Side-chain edits in a minibinder against acyl carrier protein

A helical tryptophan is the most distinctive residue of this site on the acyl carrier protein of Pseudomonas viridiflava. A methionine and a cysteine extend a nonpolar strip from it toward a cluster of aspartates, with loops on either side. The binder is a helical design of 94 residues.

Target sequence: MDAEANREELTQEIIELFVSIIGFTPREAVSAQTNFIKDFDIIDDDLTCFMMQVKWRYKLNPDPGWQKIETIDEVVNLVMGKR

Starting binder: SLEMAIFRGEKFAENVDEFIEQAKEEAEENGIDDEELEEKFEELEELLAEHKALVEELKETGDPETAKEIIELGREITEQMVEIMYLINALVSN

The predicted pose of the binder on its target:
Amino acid sequence: MDAEANREELTQEIIELFVSIIGFTPREAVSAQTNFIKDFDIIDDDLTCFMMQVKWRYKLNPDPGWQKIETIDEVVNLVMGKR
Amino acid sequence: SLEMAIFRGEKFAENVDEFIEQAKEEAEENGIDDEELEEKFEELEELLAEHKALVEELKETGDPETAKEIIELGREITEQMVEIMYLINALVSN
Repeated sequence: MDAEANREELTQEIIELFVSIIGFTPREAVSAQTNFIKDFDIIDDDLTCFMMQVKWRYKLNPDPGWQKIETIDEVVNLVMGKR
Repeated sequence: SLEMAIFRGEKFAENVDEFIEQAKEEAEENGIDDEELEEKFEELEELLAEHKALVEELKETGDPETAKEIIELGREITEQMVEIMYLINALVSN
């Protein structure tokens, strides 16, 4: 099994979820290195909504450390650590 | 801008509605029958109704103070969402 191919597929899924939840970010502007705070005018409340959808999509148990996550790649790491 | 504030308010409300549906479904799937959790859902639903009303008021008036109230209420809503999430997690673990 190719872990890089699996990671890339997951990254695209998470990016699509992010675009769907936030609603105003163009798909082309979002990448694994996208920083939620620095790259878009997104407030913490919107990010909370996004992270809760990540919880349900990937069956995670959230903890307070999730509030420190700032990039799509960090979300991918979180999901990969569960798998 | 006014248009962006309205868009964010409506999108946020949609996302909170989805959270409520999913959280209730998770509680139901796990057989949770808990009075504290029911009270928290009721409070969240009341906050969300107030938030939706403020977004409608913003559409009618364009008042930037209303936009500020929407953001402040949104913080209260997400705090309640987090509390619900942790309560469900605790109840599932027991």

All structures and effects come from comparing computed predictions, and none is measured.

At the start, binder helix 1 runs from the target's F24 loop, past C49 and M52, to the tryptophan, W56. Binder helix 3 spans the target from D45 to P62. Each step edits the running best, initially the starting binder, and only improvements are carried forward.

Step 1. Judged against the running best, F7->Q confers essentially no change in predicted binding. On helix 1, F7 rests against target G23 and F24, whereas glutamine finds no lasting partner. Binder R8 also trades its bonds to target D41 for contact with I43 and a salt bridge to D46. The ring appears dispensable, unless this rearrangement compensates for its loss.

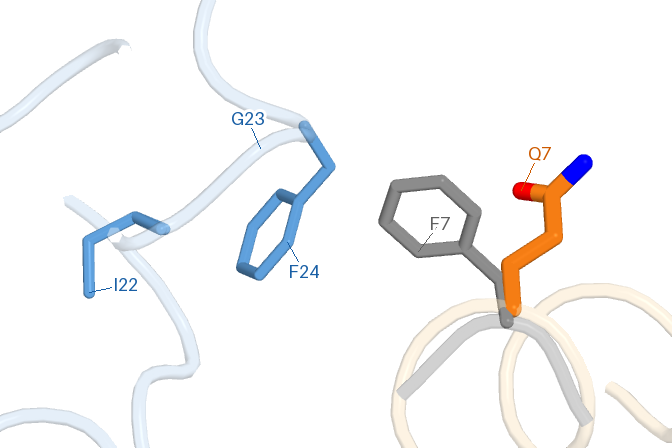
F7->Q beside target I22, G23 and F24, with the old side chain in gray, the new one in orange and target residues in blue. The close-ups each come from a single predicted structure, whose polar contacts are dashed; the text counts only contacts that most of the models share.

Step 2. Note on K11->L with N15->L: predicted binding goes down sharply. These helix 1 residues originally hydrogen-bond to the target backbone, K11 at S20 and N15 at I21, and lie against I21 and C49, respectively. The variant cannot be placed reliably on the target, so its contacts are unknown. Leucine side chains cannot form hydrogen bonds, which plausibly explains the loss.

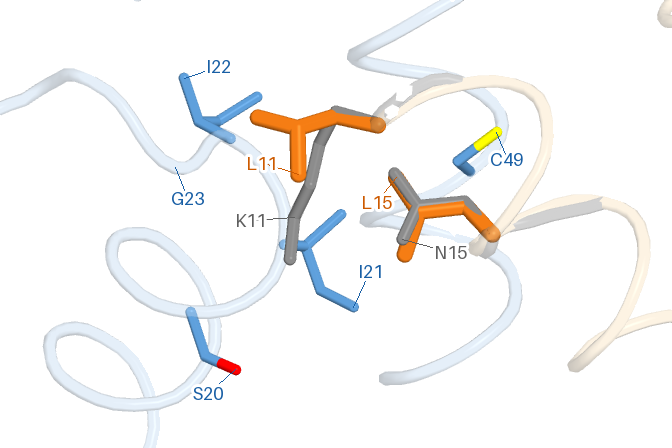
K11->L and N15->L, overlaid on the earlier design's pose, with target S20, I21, I22, G23 and C49.

Step 3. Under F19->M and V82->I, modelled affinity for the target holds steady. On helix 1, methionine keeps the phenylalanine's contacts with target M52 and W56 and adds C49. On helix 3, isoleucine settles against target T48, where valine only grazes T48 and M52. These nonpolar exchanges may matter little or may offset each other, and neither is kept.

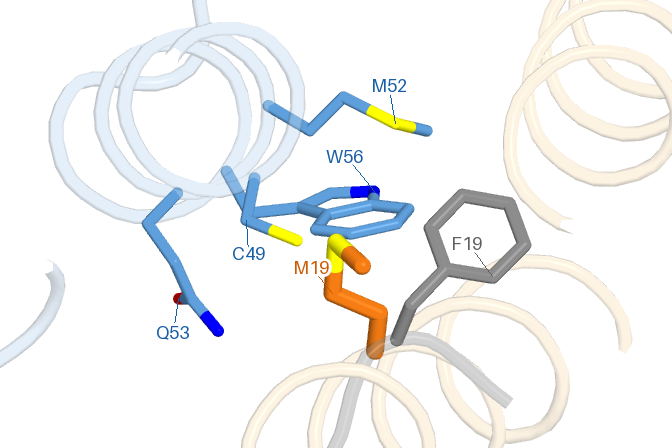
F19->M with target C49, M52, Q53 and W56.

Step 4. Compared with the running best, N89->V leaves expected binding about the same. Near the end of helix 3, asparagine only brushes target K55 and P62, while valine sits against P62. A small nonpolar group suits the proline ring, but this peripheral contact seems to add little.

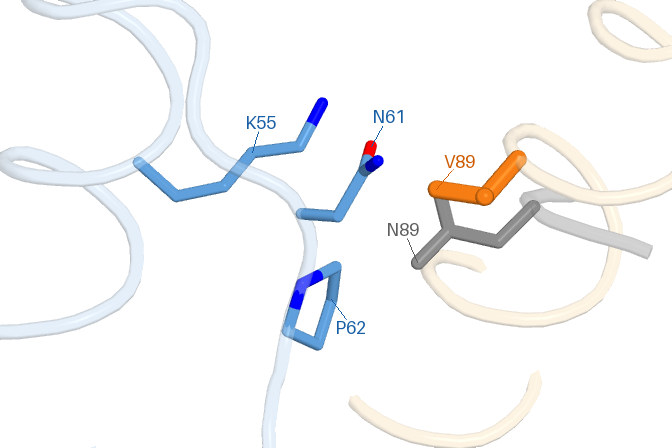
N89->V with target K55, N61 and P62.

Step 5. Note on Q22->K: computed binding stays put. Lysine preserves this helix 1 position's contact with target W56 but drops the hydrogen bond to Q53, and binder R75 loses its salt bridge to target D45. Both side chains can lay methylene groups against tryptophan, which may matter more here than the polar tip.

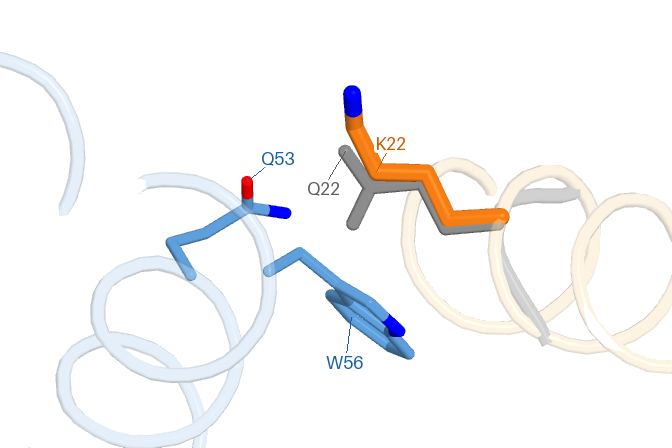
Q22->K with target Q53 and W56.

Step 6. Under R8->Y and N89->R, predicted affinity goes down. Tyrosine keeps the hydrogen bond to the target's D41 backbone and meets F24 and I43, but gives up the salt bridge to D41. Binder R89 reaches the backbone of target K55, W56 and L60 and leans on K59. Elsewhere, the bridge from binder E26 to target K55 disappears, as does the contact of binder F19 with target M52. Lost charge pairing may outweigh the gains, though neither edit is tested alone.

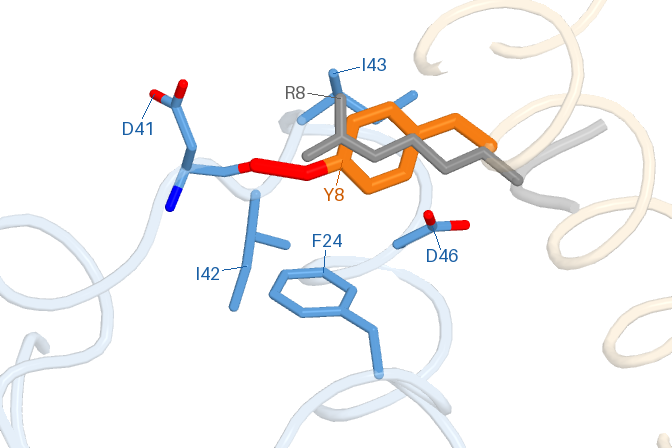
R8->Y with target F24, D41, I42, I43 and D46.

Step 7. Judged against the running best, V82->I with N89->H confers improved predicted binding. Both helix 3 positions previously make only glancing contact. Now I82 fits against target T48 and M52, and H89 lies along target N61 and P62. The larger side chains probably fill space at the interface, although the credit cannot be divided between them. Both edits enter the running best.

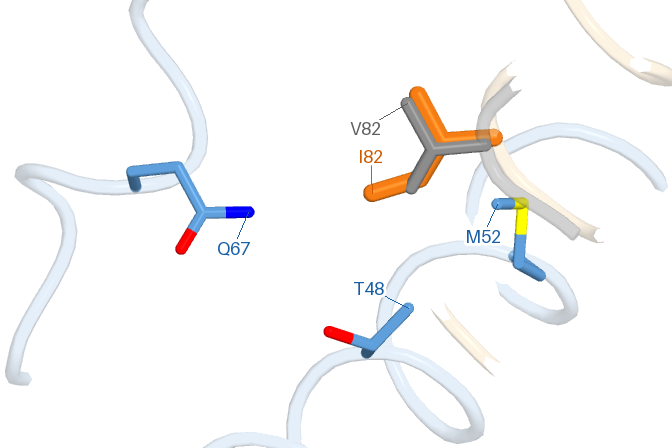
V82->I with target T48, M52 and Q67.

Step 8. Note on Y86->F: modelled binding is about unchanged. On helix 3, the ring still covers target P62 and P64 and now also meets D63. The hydroxyl appears unnecessary for resting on these prolines, and the running best retains tyrosine.

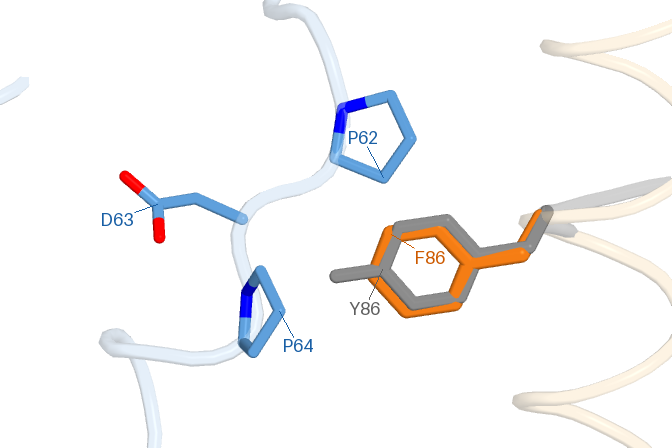
Y86->F with target P62, D63 and P64.

Step 9. Under I82->P and H89->F, expected affinity falls. Proline keeps target M52 but loses T48, and phenylalanine keeps target P62 but loses N61. Binder M81 also leaves target M52, and binder E26 loses its bridge to target K55. Proline lacks a backbone amide hydrogen and may distort helix 3, although the loss of the polar histidine could also contribute.

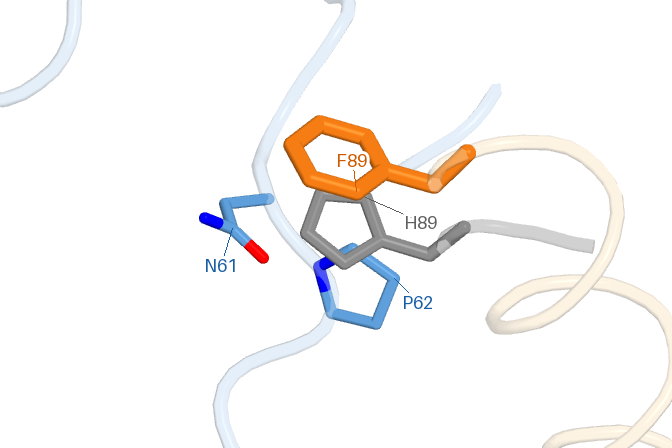
H89->F with target N61 and P62.

Step 10. Relative to the running best, M4->K with F12->D confers greatly diminished computed binding. On helix 1, M4 touches target F24, while lysine holds no stable contact. F12 covers target D45 and C49, whereas aspartate puts a negative charge near target D46. Binder R75 and T78 also lose their hydrogen bonds to target D45. Repulsion at the acidic cluster is a likely cause, though it is not isolated from the edit at position 4.

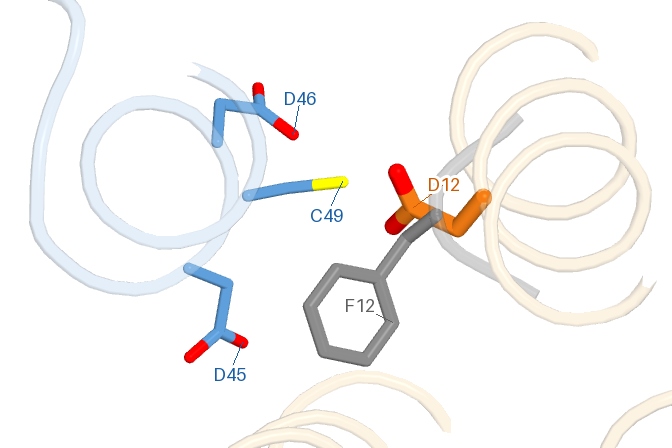
F12->D with target D45, D46 and C49.

Step 11. Note on R8->T with Q22->W: predicted binding drops steeply. In the running best, R8 bonds to the target's D41 backbone, lies on I43 and pairs with D46, but threonine retains only I43. The new tryptophan touches target W56 without glutamine's hydrogen bond to Q53. Binder F19 loses target W56, and binder E26 its bridge to target K55. Both the missing charge and crowding around W56 may contribute.

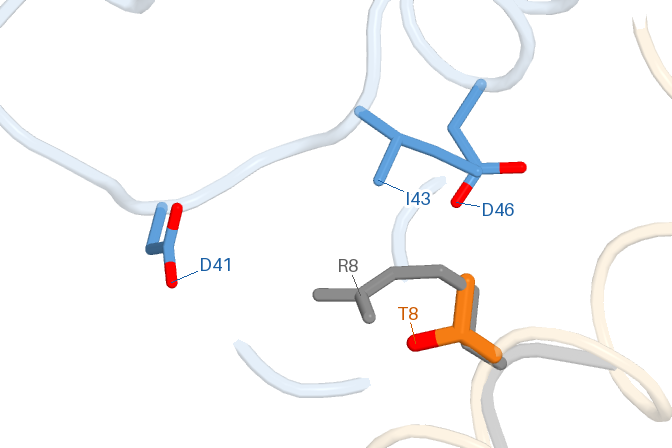
R8->T with target D41, I43 and D46.

Step 12. Under F12->I and F19->Y, modelled affinity goes down. Isoleucine stays on target D45 but exchanges C49 for D46, while tyrosine keeps the contacts with target M52 and W56. Binder R75 loses its bonds to target D45, and binder M81 leaves target M52. A nonpolar group among carboxylates and a hydroxyl near the nonpolar strip could each be unfavorable.

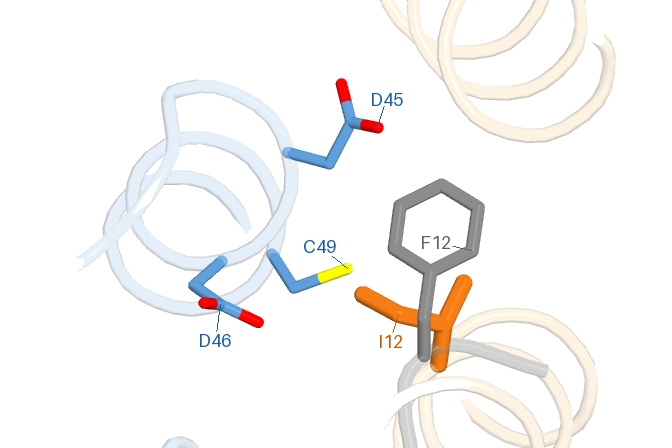
F12->I with target D45, D46 and C49.

Step 13. Judged against the running best, K11->Q confers diminished predicted binding. Lysine hydrogen-bonds to the target's S20 backbone and rests on I21. Glutamine bonds to the backbone of both residues but no longer packs against I21. The long aliphatic stem of lysine, or perhaps its charge, seems to be worth more than the added hydrogen bond.

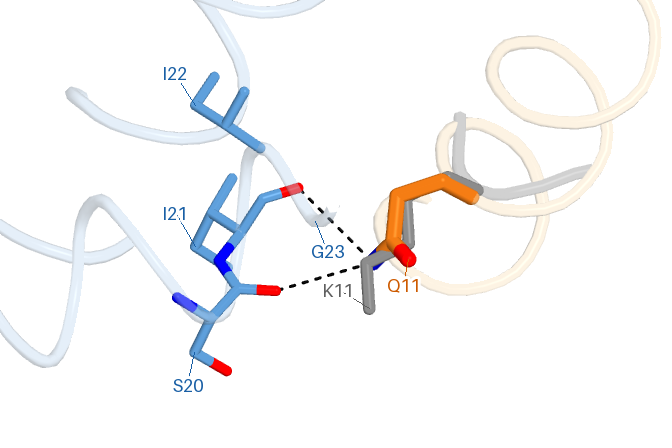
K11->Q with target S20, I21, I22 and G23.

Step 14. Note on F19->L: predicted binding goes up substantially. Phenylalanine contacts target M52 and W56, and leucine extends this to C49 and Q53. Binder M81 and M85 also close onto target W56, although binder M4, F12 and Q22 lose contacts with target F24, D45 and Q53, respectively. Compact, branched leucine may let both helices seat more closely. Methionine also reaches C49 in step 3 with no overall gain, which suggests that shape matters. Leucine joins the running best.

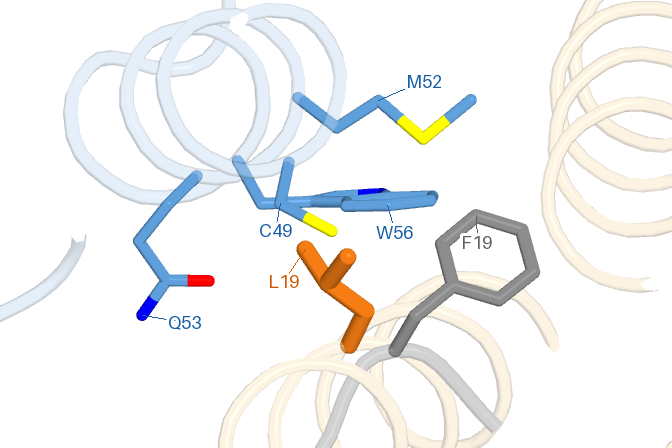
F19->L with target C49, M52, Q53 and W56.

Step 15. Under L19->V and R75->Q, computed affinity falls markedly. The shorter valine keeps target M52 and W56 but no longer reaches C49 or Q53. On helix 3, glutamine only skims target D45, where arginine forms a salt bridge. Binder R8 also shifts from target I43 and D46 toward F24 and the D41 backbone. Thinner packing and weaker charge pairing are both plausible causes.

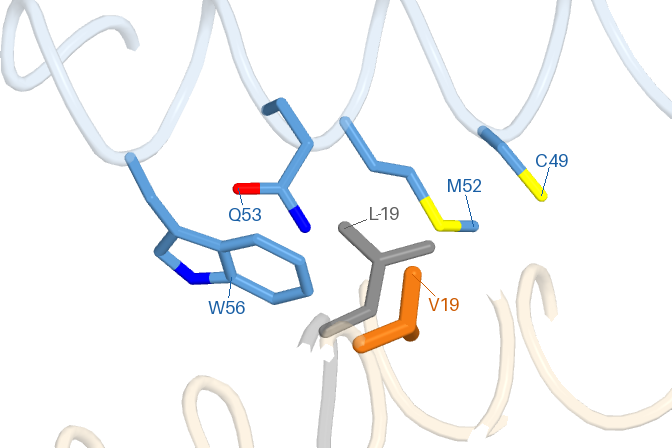
L19->V with target C49, M52, Q53 and W56.

Step 16. Against the running best, G74->Y confers much weaker predicted binding. Glycine on helix 3 scarcely meets target D45, whereas tyrosine covers I43 and D45. Binder R8 loses its contact with target I43 and its salt bridge to D46, bonding to the D41 backbone instead. The ring probably displaces the arginine, so the apparent gap at this glycine may be space that the interface needs.

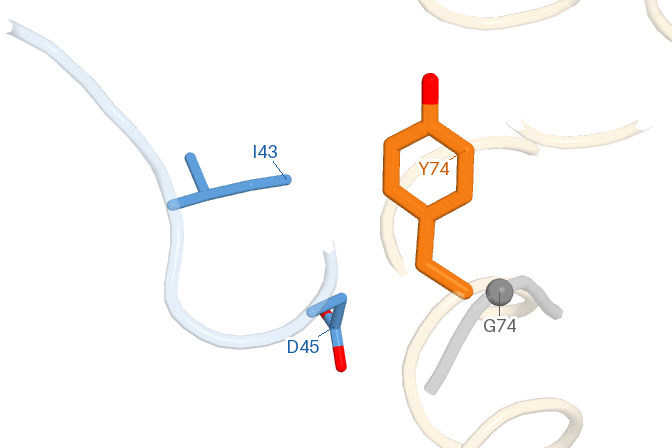
G74->Y with target I43 and D45.

The best design overall comes from step 14 and carries F19->L, V82->I and N89->H. It is predicted to bind far better than the starting binder, and its interface is modelled with confidence.

Final binder: SLEMAIFRGEKFAENVDELIEQAKEEAEENGIDDEELEEKFEELEELLAEHKALVEELKETGDPETAKEIIELGREITEQMIEIMYLIHALVSN

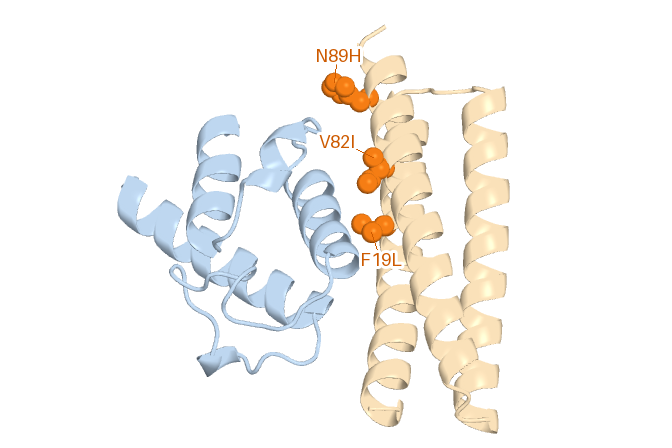
The final complex, with the target in pale blue, the binder in pale orange and side chains that differ from the start as orange spheres.

The predictions favor a closely fitted nonpolar center over target C49, M52 and W56. Leucine at binder position 19 has the clearest support, with binder M81 and M85 packing alongside it. On helix 3, I82 and H89 are favored as a pair, the first against target T48 and M52 and the second against N61 and P62. Either tyrosine or phenylalanine serves at binder position 86, and positions 7 and 22 tolerate glutamine and lysine, respectively.

Around this center, the predictions favor polar groups matched to the target. Binder R8 and R75 offer positive charge to target D46 and D45, and binder E26 pairs with target K55. Binder K11 and N15 donate hydrogen bonds to the target backbone at S20 and I21, while binder F12 covers target C49. Apart from K11, the evidence for these residues comes from paired edits or indirect changes. The models argue against bulk at binder position 74 and, with the same caution about paired edits, against an acid at 12, proline at 82, tryptophan at 22, valine at 19 and removal of the arginines facing the acidic cluster.